Minibinder swaps against a Staphylococcus aureus pyrroline-5-carboxylate reductase family protein

The target is a pyrroline-5-carboxylate reductase family protein from Staphylococcus aureus.

Target sequence: MKLVFYGAGNMAQAIFTGIINSSNLDANDIYLTNKSNEQALKAFAEKLGVNYSYDDATLLKDADYVFLGTKPHDFDALATRIKPHITKDNCFISIMAGIPIDYIKQQLECQNPVARII

Starting minibinder sequence: GTLTISQKDRRGRTMTLTVEIPDAFINDENFRLILYPALEYAVRRAVFGGGESLEDILKIAENNPAARAEFRAALRKERRQAERWFARLAANQ

Here is the predicted structure of the unmutated complex.
């Protein structure tokens, strides 16, 4: 099971550390990314033993769950950027406040399953 | 379906977790692996206050045995509620 996290705020960290600590998933199956500050992302990923990438095609290929955890005002730009790389097998989980599921589907231009955990 | 979990802390503040899922997730065991850590985080925030980070929240918990007991009781309660919610959704499929 491959998990991809767009953003690594407090909720995202609670989710992937909780999954790792319960031994339900190998840390190597977790991929983190952020908007900028690659040095901080690399250091954080190395500390936790998880992967990081800035290549959307690499991130979304074979990804089972894709967590949308950017700041809400950054979502439209994220959606535009990742839209061409979405595969039919991607399930999205939004942890962004204030952005409803229908808007997420509209911006991603996909019929993929979307859940919200806020 | 939609689940809202509300927890009052010792000072009466309400902390919520809202979960909206499509039908595809109702019987998805992998989604449960995702949800329960999120639920635990929401309960931890409610019991230990609105700490700035998970690290800060855990540090507070280390030094407060009564709050740890309250956290475990609240977590058991909310996990039972989530399981009942999943069961109701599955029965309606």
């Amino acid at each position: 099971m491959k998990l991809v996290f767009y953003g690594a705020g407090n909720m995202a960290q609670a989710i992937f550390t909780g999954i790792i600590n319960s031994s339900n998933l190998d840390a190597n199956d977790i991929y983190l990314t952020n908007k900028s500050n690659e040095q901080a992302l690399k250091a954080f990923a190395e500390k936790l033993g998880v992967n990081y990438s800035y290549d959307d095609a690499t991130l979304l290929k074979d990804a089972d769950y894709v967590f949308l955890g950017t700041k809400p005002h950054d979502f439209d730009a994220l959606a535009t950027r990742i839209k061409p790389h979405i595969t039919k097998d991607n399930c999205f989980i939004s942890i962004m406040a204030g952005i409803p599921i229908d808007y997420i589907k509209q911006q991603l231009e996909c019929q993929n399953p979307v859940a919200r955990i806020i | 379906g939609t689940l809202t979990i509300s927890q009052k802390d010792r000072r009466g503040r309400t902390m919520t977790l809202t979960v909206e899922i499509p039908d595809a997730f109702i019987n998805d065991e992998n989604f449960r692996l995702i949800l329960y850590p999120a639920l635990e985080y929401a309960v931890r925030r409610a019991v230990f206050g609105g700490g700035e980070s998970l690290e800060d929240i855990l540090k507070i918990a280390e030094n407060n045995p009564a709050a740890r007991a309250e956290f475990r009781a609240a977590l058991r309660k909310e996990r039972r509620q989530a399981e009942r919610w999943f069961a109701r959704l599955a029965a309606n499929q």

Every structure and every effect on binding described here comes from computational prediction, not laboratory measurement.

The first mutant carries V19D, and given this swap, the model expects far weaker binding than for the starting design, which serves as the parent sequence. V19, in the binder's second strand, rests against target I117. Aspartate only grazes target R116, and the backbone hydrogen bonds from binder T18 and E20 to target I118 and R116 disappear. A charge in this nonpolar spot probably disrupts the pairing of binder and target strands.

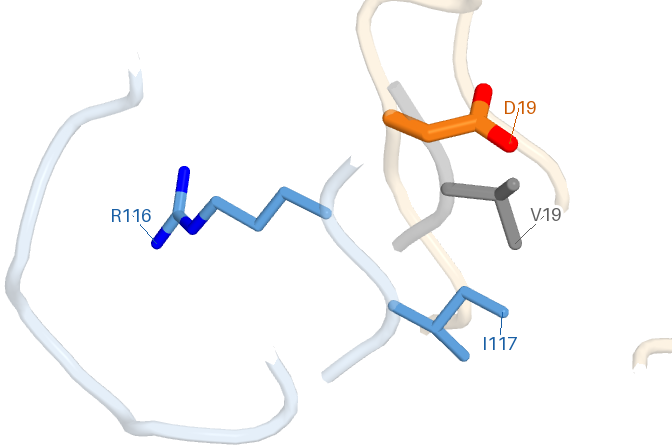
V19D beside target R116 and I117, with the old side chain in gray, the new one in orange and target residues in blue. Each close-up shows one of several predicted models, with close polar atoms joined by dashes; some don't hold up in repeat predictions, and the text doesn't count them.

V19I/F25W/F31D/L33V is predicted to render the binder far less potent than the parent sequence. Beforehand, binder loop residue F25 lies against target Y65, C91, P113 and A115, and F31, in the binder's first helix, covers target I93 and I117. The mutant cannot be placed reliably, so its contacts are unknown. An aspartate facing isoleucines is a plausible cause, but no swap is isolated.

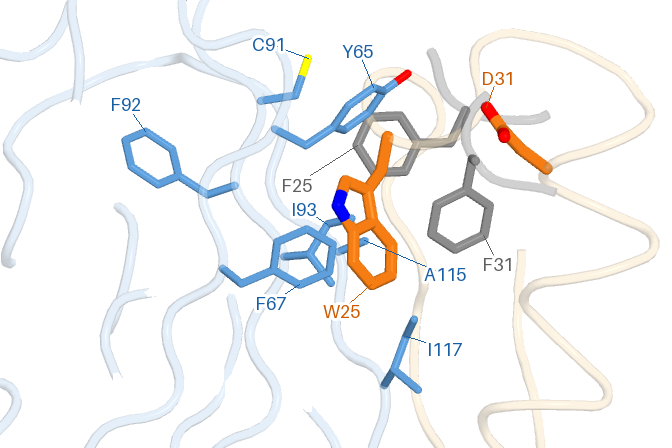
F25W and F31D laid onto the parent sequence's pose, near target Y65, C91, I93, A115 and I117.

The prediction for P37F is an improvement. In the binder's first helix, proline touches target I15 and G18, whereas phenylalanine lies over G18 and I19. Binder D28, F31 and A38 also gain contact with target Y65, A115 and I117, respectively. Glycine leaves room on the target helix that a flat ring may fill, and removing proline may also steady the binder helix. P37F joins the parent sequence.

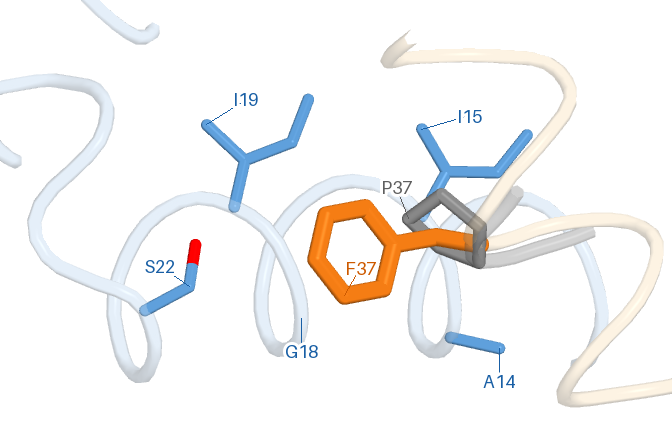
P37F with target A14, I15, G18, I19 and S22.

For L35I/E52D/L54Y, predicted affinity is diminished versus the parent sequence. Binder I35 gains contact with target I117, and Y54, in the second helix, extends from target A14 to Q13 and N10, with a backbone hydrogen bond to N10. However, binder loop position 52 loses its own bond to N10, binder V19 and A38 leave target I117, and binder P22 leaves target P113. The gains apparently fail to offset these losses.

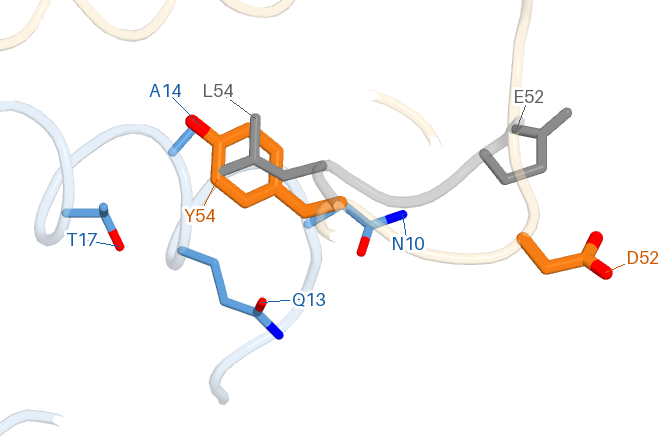
L54Y and E52D with target N10, Q13, A14 and T17.

With P22E/L35Y/F37H/A73S in place, the target is predicted to be engaged better than by the parent sequence. Binder loop residue P22 rests on target P113, V114 and A115. Glutamate instead reaches I101, forms a salt bridge with K105 and hydrogen bonds to the V114 backbone, plausibly extending the strand pairing because it has the backbone NH that proline lacks. Binder Y35 settles onto target I117, which leucine only brushed, as binder V19 draws away from it. Binder H37 stays on target G18 and I19, and S73, in the third helix, has no lasting target contact. Credit cannot be divided, and all four swaps are carried forward.

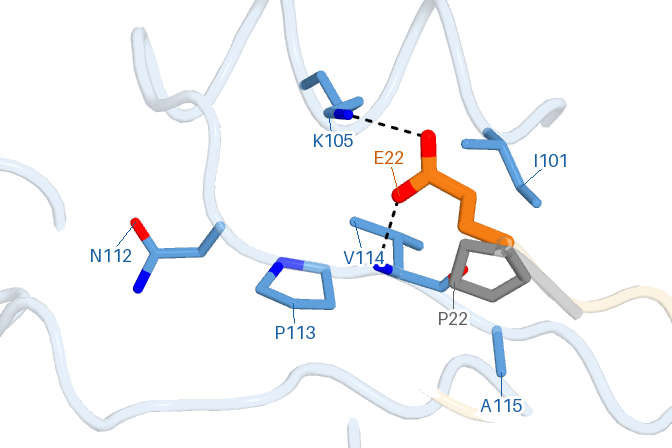
P22E with target I101, K105, P113, V114 and A115.

Given I21L/E22M/F25M/L33Y, the model expects diminished binding. Binder M22 keeps the backbone pairing with target V114 but cannot form the salt bridge to K105, a likely cost. Binder M25 meets the same residues as phenylalanine, position 21 stays marginal, and Y33 trades target N24 for I19 and a hydrogen bond to target S22.

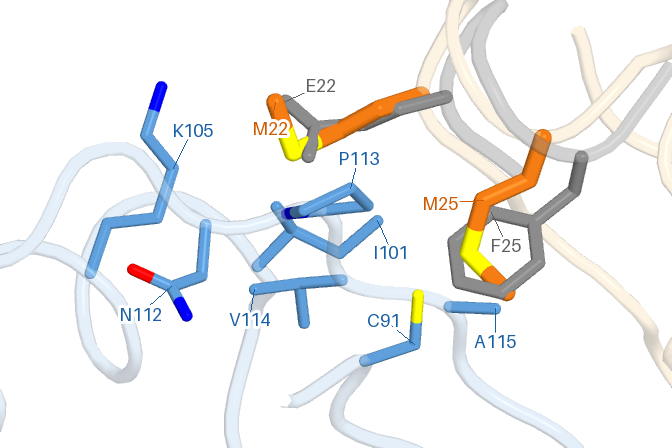
E22M and F25M with target C91, I101, K105 and N112 through A115.

L33Q is predicted to leave the binder about as potent as the parent sequence. Leucine in the first helix touches target N24, while glutamine finds no stable partner, suggesting that this contact contributes little. The swap is not kept.

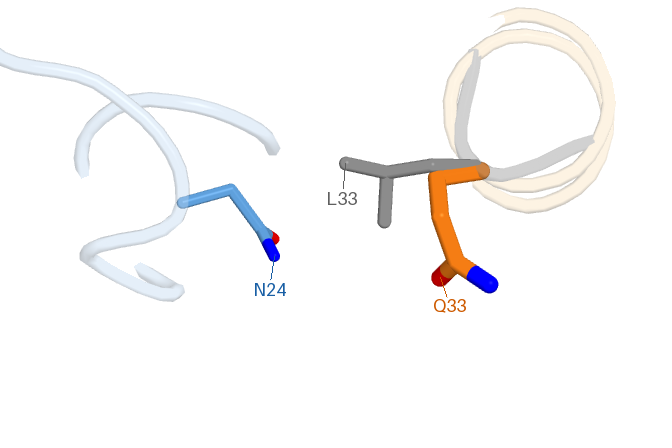
L33Q with target N24.

L17F/V19I/I21F/H37Y amounts to a predicted setback. In the binder strand, F17 adds target M11 and I118 to its I117 contact, while I19 and F21 close in on target I117 and A115. Binder Y37 adds hydrogen bonds to target G18, S22 and N24. Yet binder F31 and Y35 both lose target I117, so the bulkier strand may be crowding the helix off that residue.

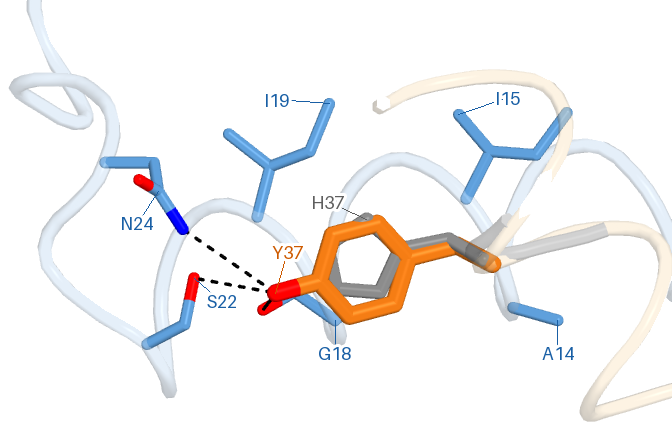
H37Y with target G18, I19, S22 and N24.

For Y41N, predicted affinity is roughly retained, and the parent sequence stands. Tyrosine in the binder's first helix spans target N10, M11 and A14. Asparagine reaches only A14, and binder A38 slips off target I117. The ring's wider coverage therefore seems dispensable.

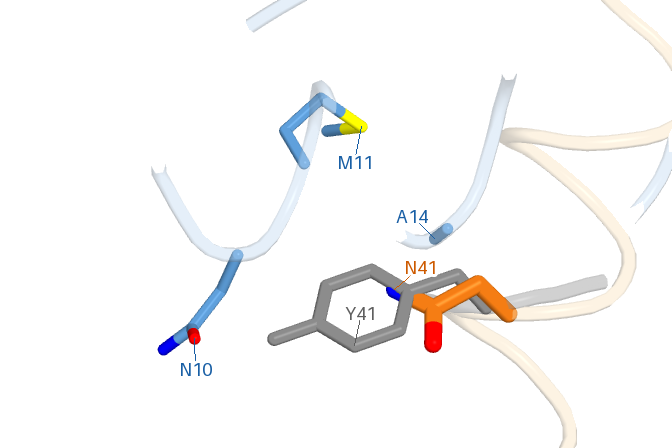
Y41N with target N10, M11 and A14.

With E20W/E22D/N30G/I34M in place, modelled engagement is far worse than for the parent sequence. Binder W20 keeps its backbone bond to target R116 but loses the salt bridge and the I101 contact, while the shorter D22 still pairs with target K105. In the binder's first helix, G30 largely lets go of target M1 and Y65, and M34 spreads beyond target Y65, F67 and I93 to L3, I15 and I19. The missing charge pair and a helix loosened by glycine could both contribute.

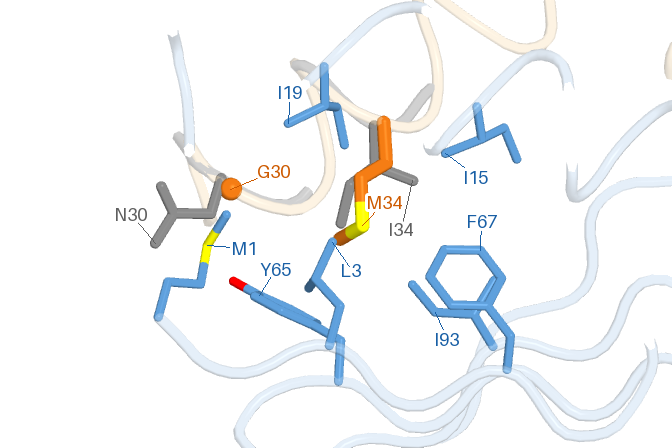
I34M and N30G with target M1, L3, I15, I19, Y65, F67 and I93.

Given E52T, the model expects essentially unaltered binding. In the current parent sequence this binder loop residue only skims target N10, and threonine does likewise, so there seems little to gain or lose. E52 stays.

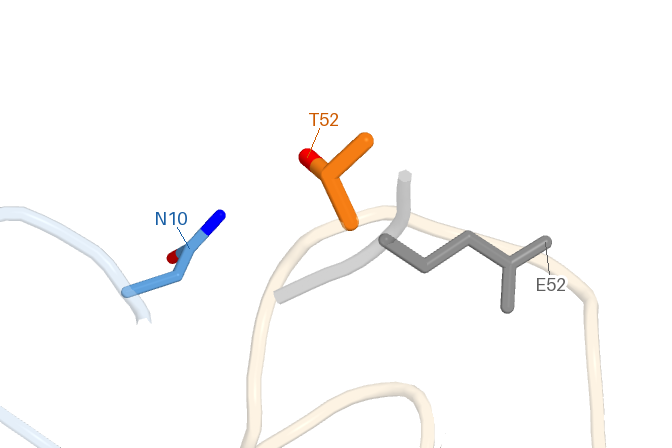
E52T with target N10.

F31W/H37L/Y41Q is predicted to make the binder much less potent. Binder W31 holds target I93 and A115 but loses I117, and binder Y35 and A38 come off target I117 and I15, respectively. Binder L37 still covers target G18 and I19, while Q41 keeps only A14. Because Y41N tolerates a similar retreat, suspicion falls more on a poor fit of the large tryptophan, although this mutant does not isolate it.

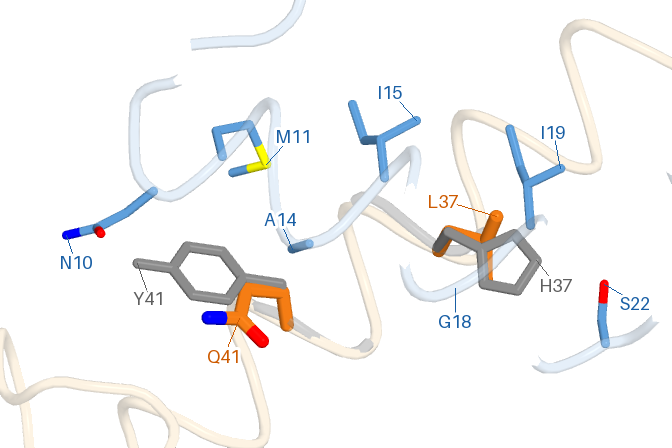
H37L and Y41Q with target N10, M11, A14, G18 and I19.

The prediction for S53M is a neutral change, and it is not adopted. Serine and methionine in this binder loop both make only glancing contact with target N10. Neighboring binder E52 moves against N10, with no evident benefit.

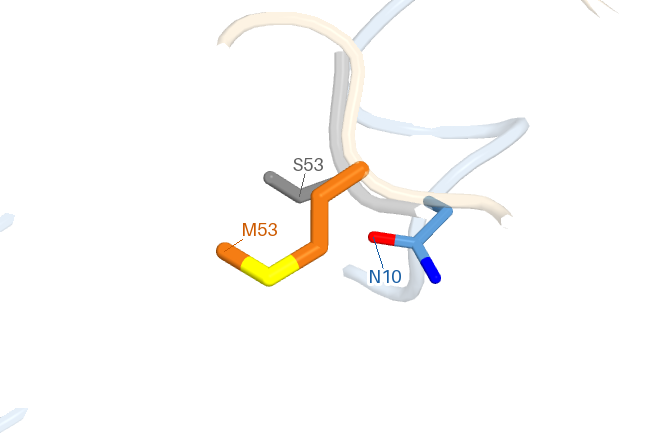
S53M with target N10.

For L17T/E20Y/F31I, computed affinity falls far below that of the parent sequence. Binder T17 gives up target I117, and Y20 retains backbone pairing with target R116 without the salt bridge. Binder I31 keeps target I93 but exchanges A115 and I117 for Y65, and binder A38 also leaves I117. Uncovering that hydrophobic residue and removing the charge pair are both plausible causes.

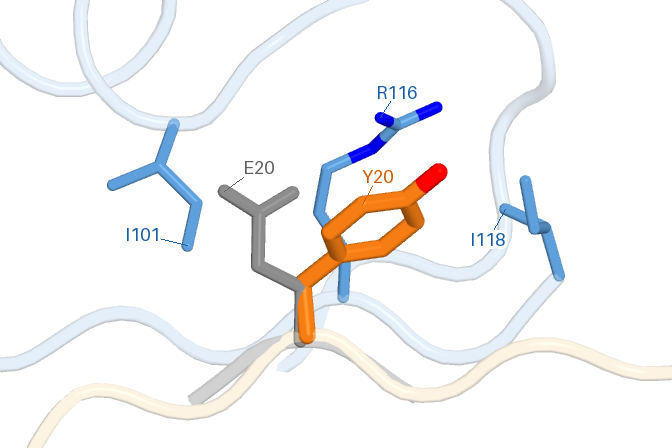
E20Y with target I101, R116 and I118.

With H37N in place, the target is engaged about as well as before in the model. Histidine lies on target G18 and I19, whereas asparagine sits on I15 and G18. Binder L33, I34 and A38 pick up target I19, I15 and M11, respectively, perhaps compensating for the smaller side chain. The parent sequence keeps H37.

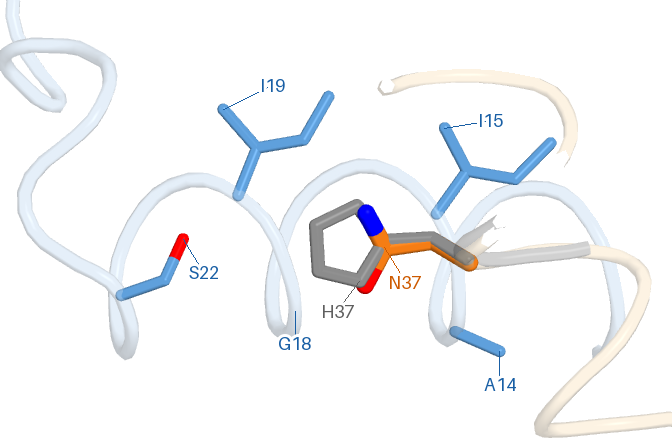
H37N with target A14, I15, G18, I19 and S22.

Given F25W/D28P/A38M, the model expects greatly diminished binding. In the parent sequence, binder F25 nestles against target C91 and P113 through A115, D28 hydrogen bonds to target Y65, and A38 fits against target I15 and I117. No dependable arrangement emerges for the mutant, so new contacts cannot explain the result. Larger side chains may overfill their sites, and proline cannot reproduce aspartate's side-chain bonding.

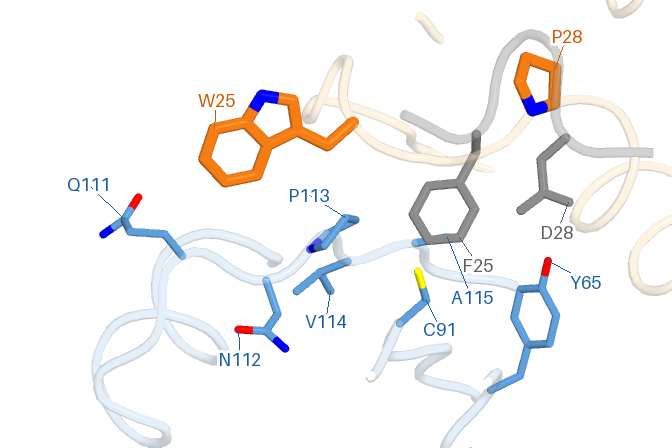
F25W and D28P laid onto the parent sequence's pose, near target Y65, C91 and Q111 through A115.

F25R/F31L/Y41M is expected to render the binder far less potent. Binder R25 retains target P113 and bonds to the Q111 backbone but abandons C91, V114 and A115. Binder L31 scarcely reaches target I117 and loses I93 and A115, while M41 keeps only target A14. Binder E22 also loosens its hold on target K105 and V114. Losing both phenylalanines probably lets the binder shift on the hydrophobic surface.

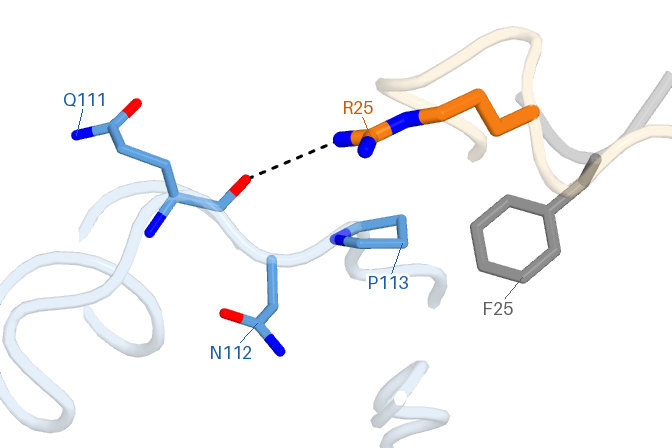
F25R with target Q111, N112 and P113, with the old binder laid onto the new pose.

H37F/E55P/E78H amounts to a predicted improvement, and all three swaps are kept. Binder F37 covers target G18 and I19 just as histidine does, and binder E52 gains contact with target N10. Positions 55 and 78, in the binder's second and third helices, have no persistent target contact before or after. A less polar ring may suit the G18 patch, but the contacts do not settle which swap matters.

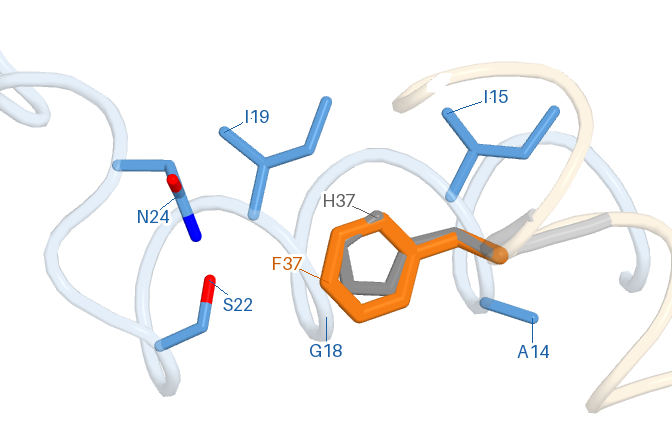
H37F with target A14, I15, G18, I19, S22 and N24.

The best design overall carries P22E/L35Y/P37F/E55P/A73S/E78H. It is predicted to bind far better than the starting design, with a confidently modelled interface.

Final sequence: GTLTISQKDRRGRTMTLTVEIEDAFINDENFRLIYYFALEYAVRRAVFGGGESLPDILKIAENNPAARAEFRSALRKHRRQAERWFARLAANQ

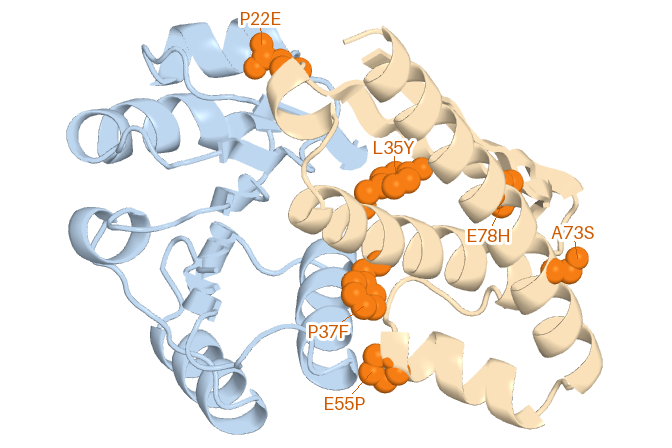
The final complex, with the target in pale blue, the binder in pale orange and side chains that differ from the start as orange spheres.

For this target, the predictions favor a binder strand that pairs with the target backbone at R116 and I118, through binder E20 and T18. They also favor glutamates at binder positions 20 and 22, facing target R116 and K105. Beside these lies a hydrophobic group: binder F25 on target C91 and P113 through A115, binder F31 on target I93, A115 and I117, and binder I34 on target I15, Y65, F67 and I93. Binder L17, Y35 and the small A38 gather around target I117, while binder D28 and N30 meet target Y65. Most of these preferences are inferred from combined swaps. Phenylalanine at binder position 37, over target G18 and I19, has direct support against proline.

Binder positions 33, 41, 52 and 53 tolerate the single swaps tried, without predicted gain. The predictions argue against aspartate at binder position 19 and, less directly, against removing either salt bridge or replacing F25 or F31, even with a larger ring. Added bulk that makes new contacts while pulling the binder off target I117 is likewise disfavored.